Researcher: The target is a putative transcriptional regulator from Fervidobacterium, and the binder is a nanobody.

Target sequence: MWFVVDYHSPVPIYVQIKEKVKVLILSGKLKPGDFLPSIRTLAKDLGVNVNTVARAYRELELEGVIRAERGEGYTVVGLENAVHEKIKQQIITELESVLRRCKELKIDKSTVFSLVEKIYQQSTQSSHQYKEGENNGN

Starting nanobody: QVQLQESGGGLVQPGGSLRLSCAASGTIFSELDLGWYRQAPGKERELVASITPDDFIIYAESVEGRFTISRDNVKNTLYLQMNSLKPEDTAMYYCRDILRGSWGQGTQVTVSS

Backbone model:
């Protein structure tokens, strides 16, 4: 169970992969010492080029977030506290931007609150998340 | 099945230079995504530099400006030119086929203090 990427986003796929891995670490779903899927396995699961995943992993490795093991494997090292806080702030800023667009489009506040309740009550894991990863793009 | 063999390690004084080579066989060399890693005694292996088939290069911050990765697709050889060597560069150096996770046997670099 991994994550989904948005093939229609202007954000490059390899950047999306990096950020999704960091979110999994931040949320505690990936802990220090845990194994990530191999480059080939993740590429197959996401339906993306192996070079795209390789780039994401290489950059995460240089950032000290993950480490290559013998063979194909990579393990989680972790996130520094300062990086941890920066990612949280970035997500909050994105949420604010989305909420401002909801207000501009006159989406009812009750609809937004219902979505919040639904998401916070759900498990954040799914074996099929990447299959459902196409965004509603604008 | 990629086969990788490093060479060029040795003993060098601080401020000196070495050039490491990694001969690759068993596949189309120009298509490999390759990296140099190192492992100091008691430490984990770490990525030092990598180069993609289209020559996109990344360096670890600790070596940027001092080390240069390159490859020769005619000789099927990956290189690491190491200049301004420091005692903390002392390690076993490995080349790796990143996509397959294949490792060479390593070559020792020792920078005497």
């Amino acid at each position: 169970m991994w994550f989904v990427v948005d093939y229609h986003s202007p954000v490059p796929i390899y950047v999306q992969i990096k950020e999704k891995v960091k979110v999994l670490i931040l949320s505690g779903k990936l802990k220090p010492g845990d194994f990530l899927p191999s480059i080939r396995t993740l590429a197959k699961d996401l339906g993306v080029n192996v070079n795209t995943v390789a780039r994401a992993y290489r950059e995460l490795e240089l950032e000290g977030v993950i480490r290559a093991e013998r063979g194909e494997g990579y393990t989680v090292v972790g996130l520094e506290n300062a990086v941890h806080e920066k990612i949280k702030q970035q997500i909050i800023t994105e949420l604010e931007s989305v909420l401002r667009r909801c207000k501009e489009l006159k989406i009812d506040k009750s609809t937004v609150f219902s979505l919040v309740e639904k998401i916070y009550q759900q498990s954040t894991q799914s074996s099929h998340q990447y299959k459902e990863g196409e965004n509603n793009g604008n | 099945q990629v086969q990788l063999q490093e060479s060029g390690g040795g003993l060098v004084q601080p401020g000196g230079s070495l050039r490491l080579s990694c001969a690759a066989s068993g596949t189309i060399f120009s298509e490999l995504d390759l990296g140099w890693y190192r492992q100091a005694p008691g430490k984990e292996r770490e990525l030092v530099a990598s180069i993609t088939p289209d020559d996109f290069i990344i360096y670890a911050e600790s070596v940027e400006g001092r080390f240069t990765i390159s490859r020769d697709n005619v000789k099927n050889t990956l290189y690491l030119q190491m200049n301004s060597l420091k005692p903390e560069d002392t390690a076993m150096y490995y080349c790796r086929d990143i996509l397959r996770g294949s490792w060479g046997q390593g070559t020792q670099v020792t920078v005497s203090s």

Numbering each chain sequentially, with no antibody scheme, where is the site?

Modeller: It covers a helical surface of the target, where I39, V50 and L62 lie among the arginines R40, R55 and R58, and the strands and loop from R67 to Y74. All structures and binding changes here are computed, and none is confirmed by measurement.

Researcher: With the starting nanobody as the baseline, would a design with L99D and G101Y bind better or worse?

Modeller: Far worse, by prediction. In the binder's CDR3, L99 rests against target V50, while G101 grazes target G71 and E72. The variant has no reliable placement. A charge beside valine or a ring replacing glycine could each be responsible.

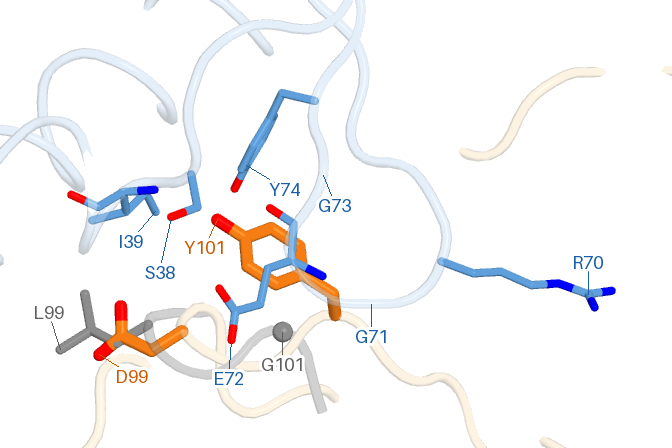
L99D and G101Y overlaid on the earlier pose near target I39, G71 and E72, with old side chains gray, new ones orange and target residues blue. Each close-up shows one of several predicted models, with close polar atoms joined by dashes; some don't hold up in repeat predictions, and the text doesn't count them.

Researcher: If L99S and R100K were made, would the nanobody lose grip?

Modeller: Yes, its predicted grip loosens greatly, and no pose is convincing. Lysine keeps the charge of binder R100, at the edge of target R40 and E72, whereas serine gives up leucine's hydrophobic bulk. That makes L99S the likelier cause, though the pair doesn't isolate it.

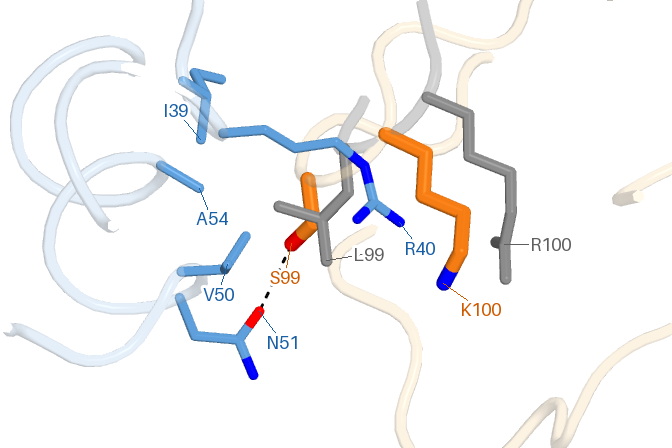
L99S and R100K with target I39, R40 and V50.

Researcher: Is D33T going to bind worse?

Modeller: Yes, it is predicted to be far worse. D33, in the binder's CDR1, forms a salt bridge with target R58. Neutral threonine cannot replace that, and the pose becomes uncertain, which suggests R58 needs an acidic partner.

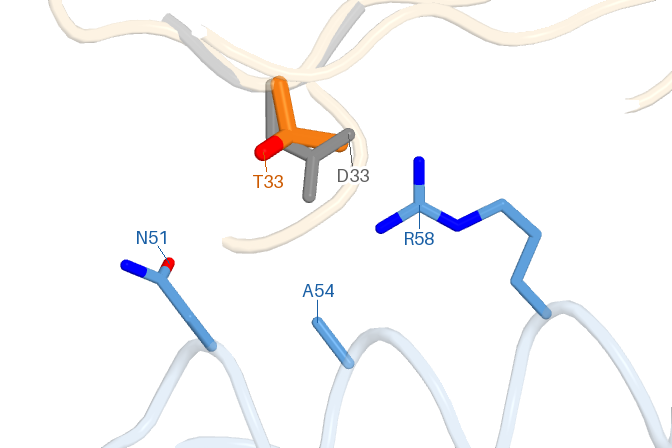
D33T overlaid on the earlier pose beside target N51, A54 and R58.

Researcher: Would F56D with G101Q do better or worse than the baseline?

Modeller: Much worse in the model. The binder's CDR2 loses the ring lying against target R55, and its CDR3 gains a side chain beside target G71 and E72. Without a dependable pose, contacts can't tell us which matters.

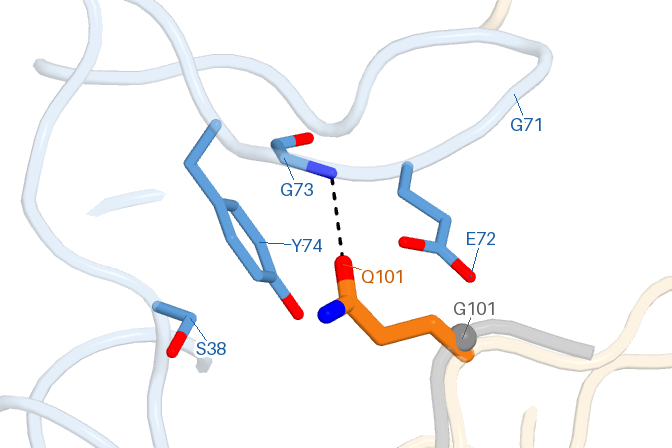
G101Q with target G71, E72 and G73.

Researcher: Would T52W with L99I loosen the hold?

Modeller: Yes, the computed hold is far weaker. Binder T52, in CDR2, only brushes target R58, and tryptophan may be too bulky there. Isoleucine branches closer to the backbone than leucine and may fit target V50 poorly. Both are guesses, since no trustworthy pose emerges.

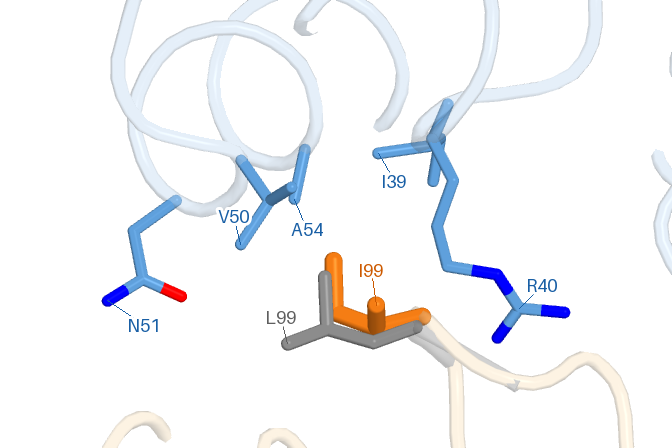
L99I overlaid on the earlier pose near target I39 and V50.

Researcher: Is F56D with I58L going to bind worse?

Modeller: No, it is predicted to bind better, and it becomes the baseline. In CDR2, D56 gives up the ring's contact with target R55 and finds no steady partner. Binder L58 sits against target R58 and L62, as isoleucine does, and binder I98 now leans on R58 too.

Leucine may fit better, or an acid may suit the nearby arginines, but neither mutation is isolated. Since F56D is tolerated here, suspicion for its earlier pairing shifts toward G101Q.

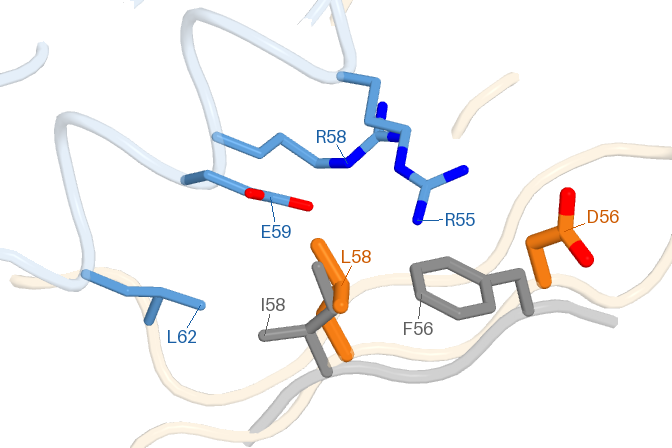
I58L and F56D with target R55, R58 and L62.

Researcher: Would R100D bind better or worse than that baseline?

Modeller: Better, by prediction, and it is carried forward. Binder R100 holds a positive charge close to target R40, whereas aspartate forms a salt bridge with it. Turning repulsion into attraction probably explains the gain.

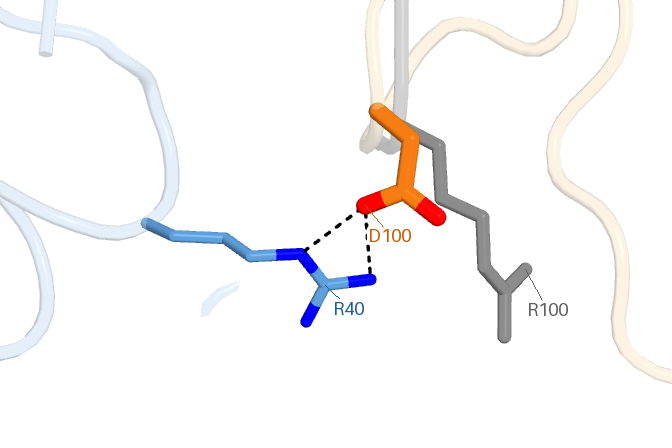
R100D with target R40.

Researcher: If I28T were made, would the design lose grip?

Modeller: No, its expected grip stays about the same, so the baseline stands. Neither side chain at this CDR1 position makes lasting contact with the target, which fits the lack of effect.

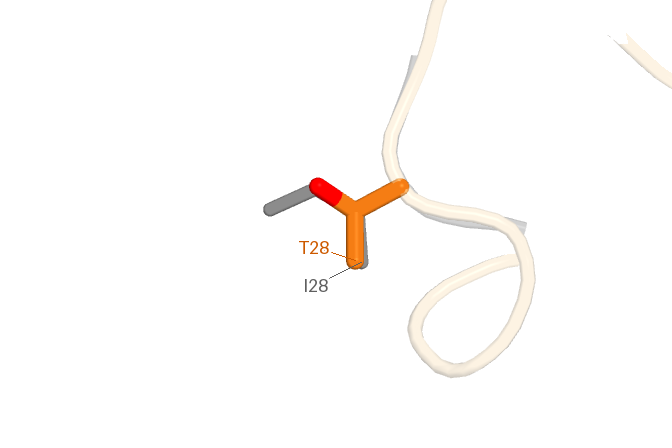
I28T, with no target residue close enough to draw.

Researcher: Is Y59I with I98V going to bind worse?

Modeller: No, about equally in the model, and neither is kept. Binder position 59, in CDR2, skims target L62 either way. In CDR3, the shorter valine trades packing against target R58 for glancing contacts with I39, R58 and Y74, with no evident net cost for the pair.

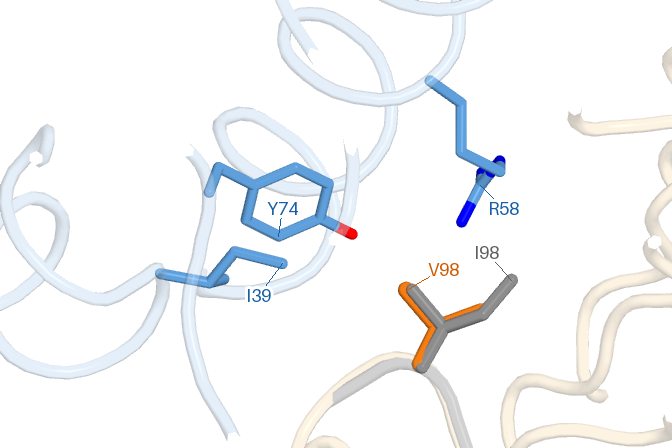
I98V with target I39, R58 and Y74.

Researcher: Would R96Y with G101N be better or worse?

Modeller: Predicted binding is far worse, with no settled pose. R96, in the binder's CDR3, lies against target Y74 and hydrogen-bonds to it. A rigid tyrosine may not reproduce that reach, but asparagine might also crowd the target loop at G71 and E72.

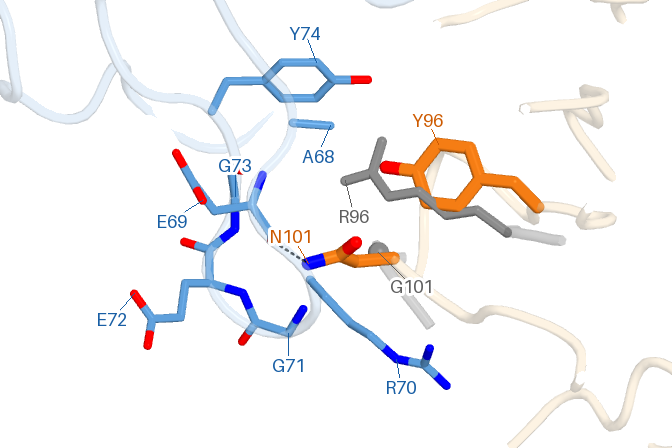
R96Y and G101N with target G71, E72 and Y74.

Researcher: Would S50G with L99F cost the binder its grip?

Modeller: Yes, the modelled grip loosens sharply, and the placement is unreliable. Baseline L99 nestles against target I39 and V50, where a ring may not fit. Glycine also removes a CDR2 hydroxyl lightly touching target R58 and adds flexibility, so either could contribute.

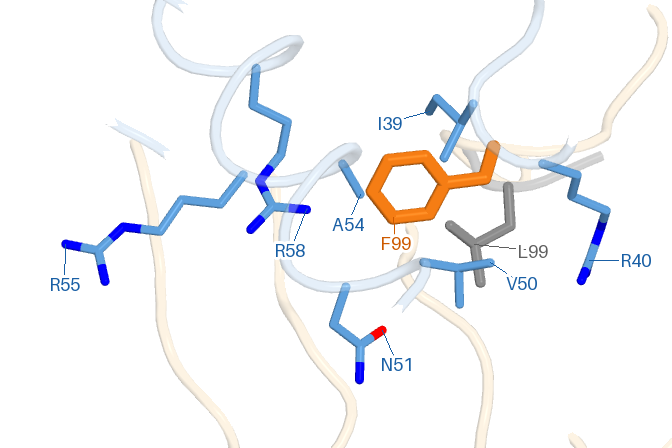
L99F overlaid on the earlier pose near target I39, V50 and A54.

Researcher: Is L99W with G101L going to bind worse?

Modeller: Yes, far worse by prediction. Both enlarge CDR3 residues, one facing target I39 and V50, the other target G71 and E72. Crowding is plausible, though there is no credible pose to show it.

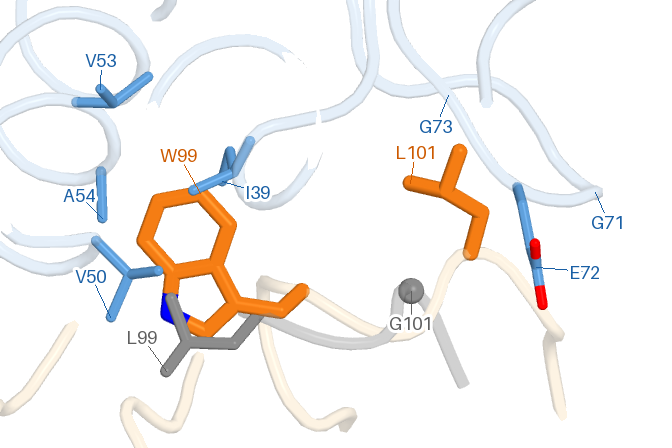
L99W and G101L overlaid on the earlier pose near target I39, V50, G71 and E72.

Researcher: Would I28T with D33T bind better or worse than the baseline?

Modeller: Better in the model, and both are carried forward. Binder T28 still has no steady contact. T33 gives up the salt bridge to target R58 and hydrogen-bonds to target N51, while binder D56 takes over the bridge to R58.

Since I28T alone changes little, D33T appears to drive the gain. The same mutation fares badly in the starting nanobody, which has F56, so its value probably depends on another acid being available for R58.

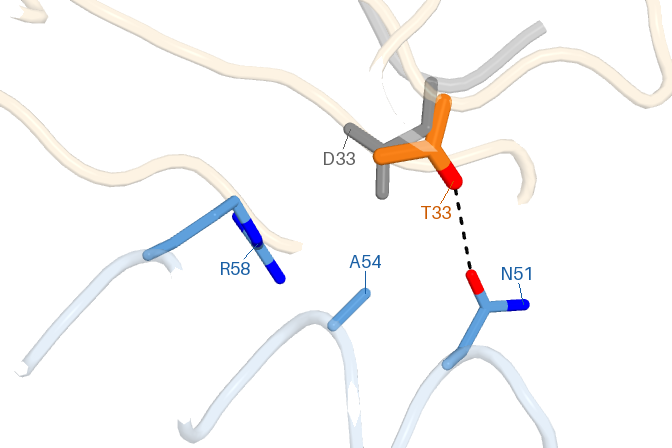
D33T with target N51, A54 and R58.

Researcher: If R96P and G101N were made, would the grip loosen?

Modeller: Yes, the predicted loss is large, and the pose is unresolved. Proline cannot supply binder R96's hydrogen bond to target Y74, and it constrains the backbone. G101N accompanies both replacements of R96, however, so their effects can't be separated.

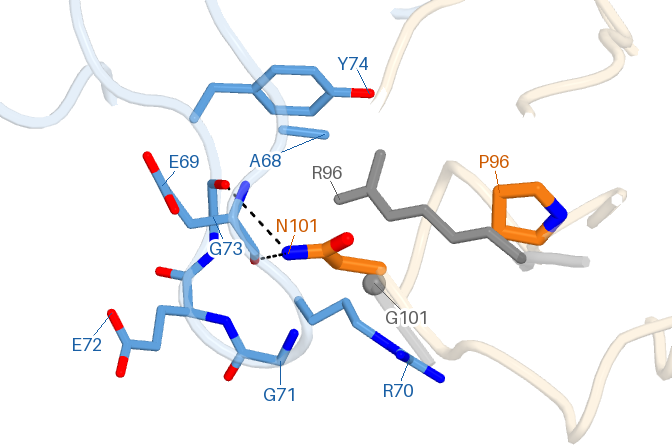
G101N and R96P with target G71, E72 and Y74.

Researcher: Is T33D with L99G going to bind worse?

Modeller: Yes, computed binding is far worse. Binder D33 leaves target N51 and reclaims R58, and binder D56 loses its bridge to that arginine. G99 loses target V50 and only grazes I39, while the neighbouring D100 loses its bridge to target R40. Leucine may help hold CDR3 in place, although reversing D33T probably costs something too.

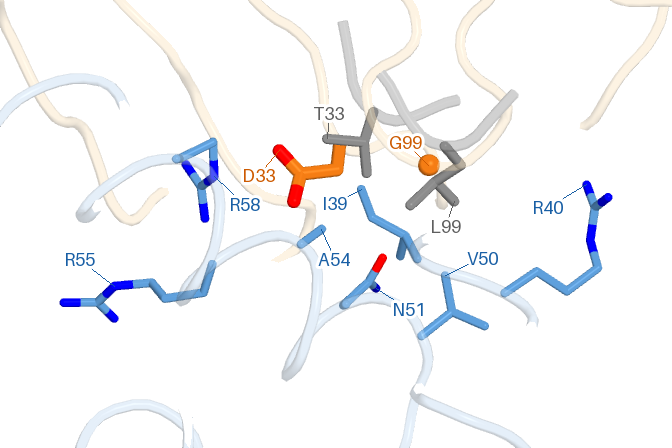
L99G and T33D with target I39, R40, V50, N51 and R58.

Researcher: Which design comes out best overall?

Modeller: The one carrying I28T, D33T, F56D, I58L and R100D. It is predicted to bind far better than the start, with a confidently modelled interface.

Final sequence: QVQLQESGGGLVQPGGSLRLSCAASGTTFSELTLGWYRQAPGKERELVASITPDDDILYAESVEGRFTISRDNVKNTLYLQMNSLKPEDTAMYYCRDILDGSWGQGTQVTVSS

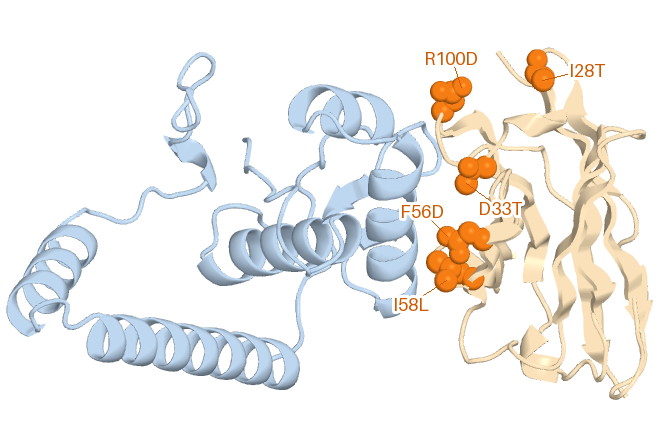
The whole final complex, with the target pale blue, the binder pale orange and side chains that differ from the start as orange spheres.

Researcher: What does this target want from a binder?

Modeller: The predictions favor acids facing its arginines: binder D100 for target R40, and D56 for target R55 and R58. With R58 paired, they favor a small, neutral hydrogen-bonding threonine at binder position 33 for target N51.

Hydrophobic side chains complete that surface, with binder L58 against target R55, R58 and L62, and binder L99 against target I39 and V50. Binder R96 hydrogen-bonds to target Y74. The framework also makes contacts, though no mutation tests them: Y37 with target E61, L47 with target R58 and L62, and W103 with target A68 to G71.

The predictions argue against a positive charge at binder position 100 and against leaving target R58 without an acid. They also favor keeping binder R96, L99 and G101. Every design replacing one of them fares far worse, although each of those carries a second mutation.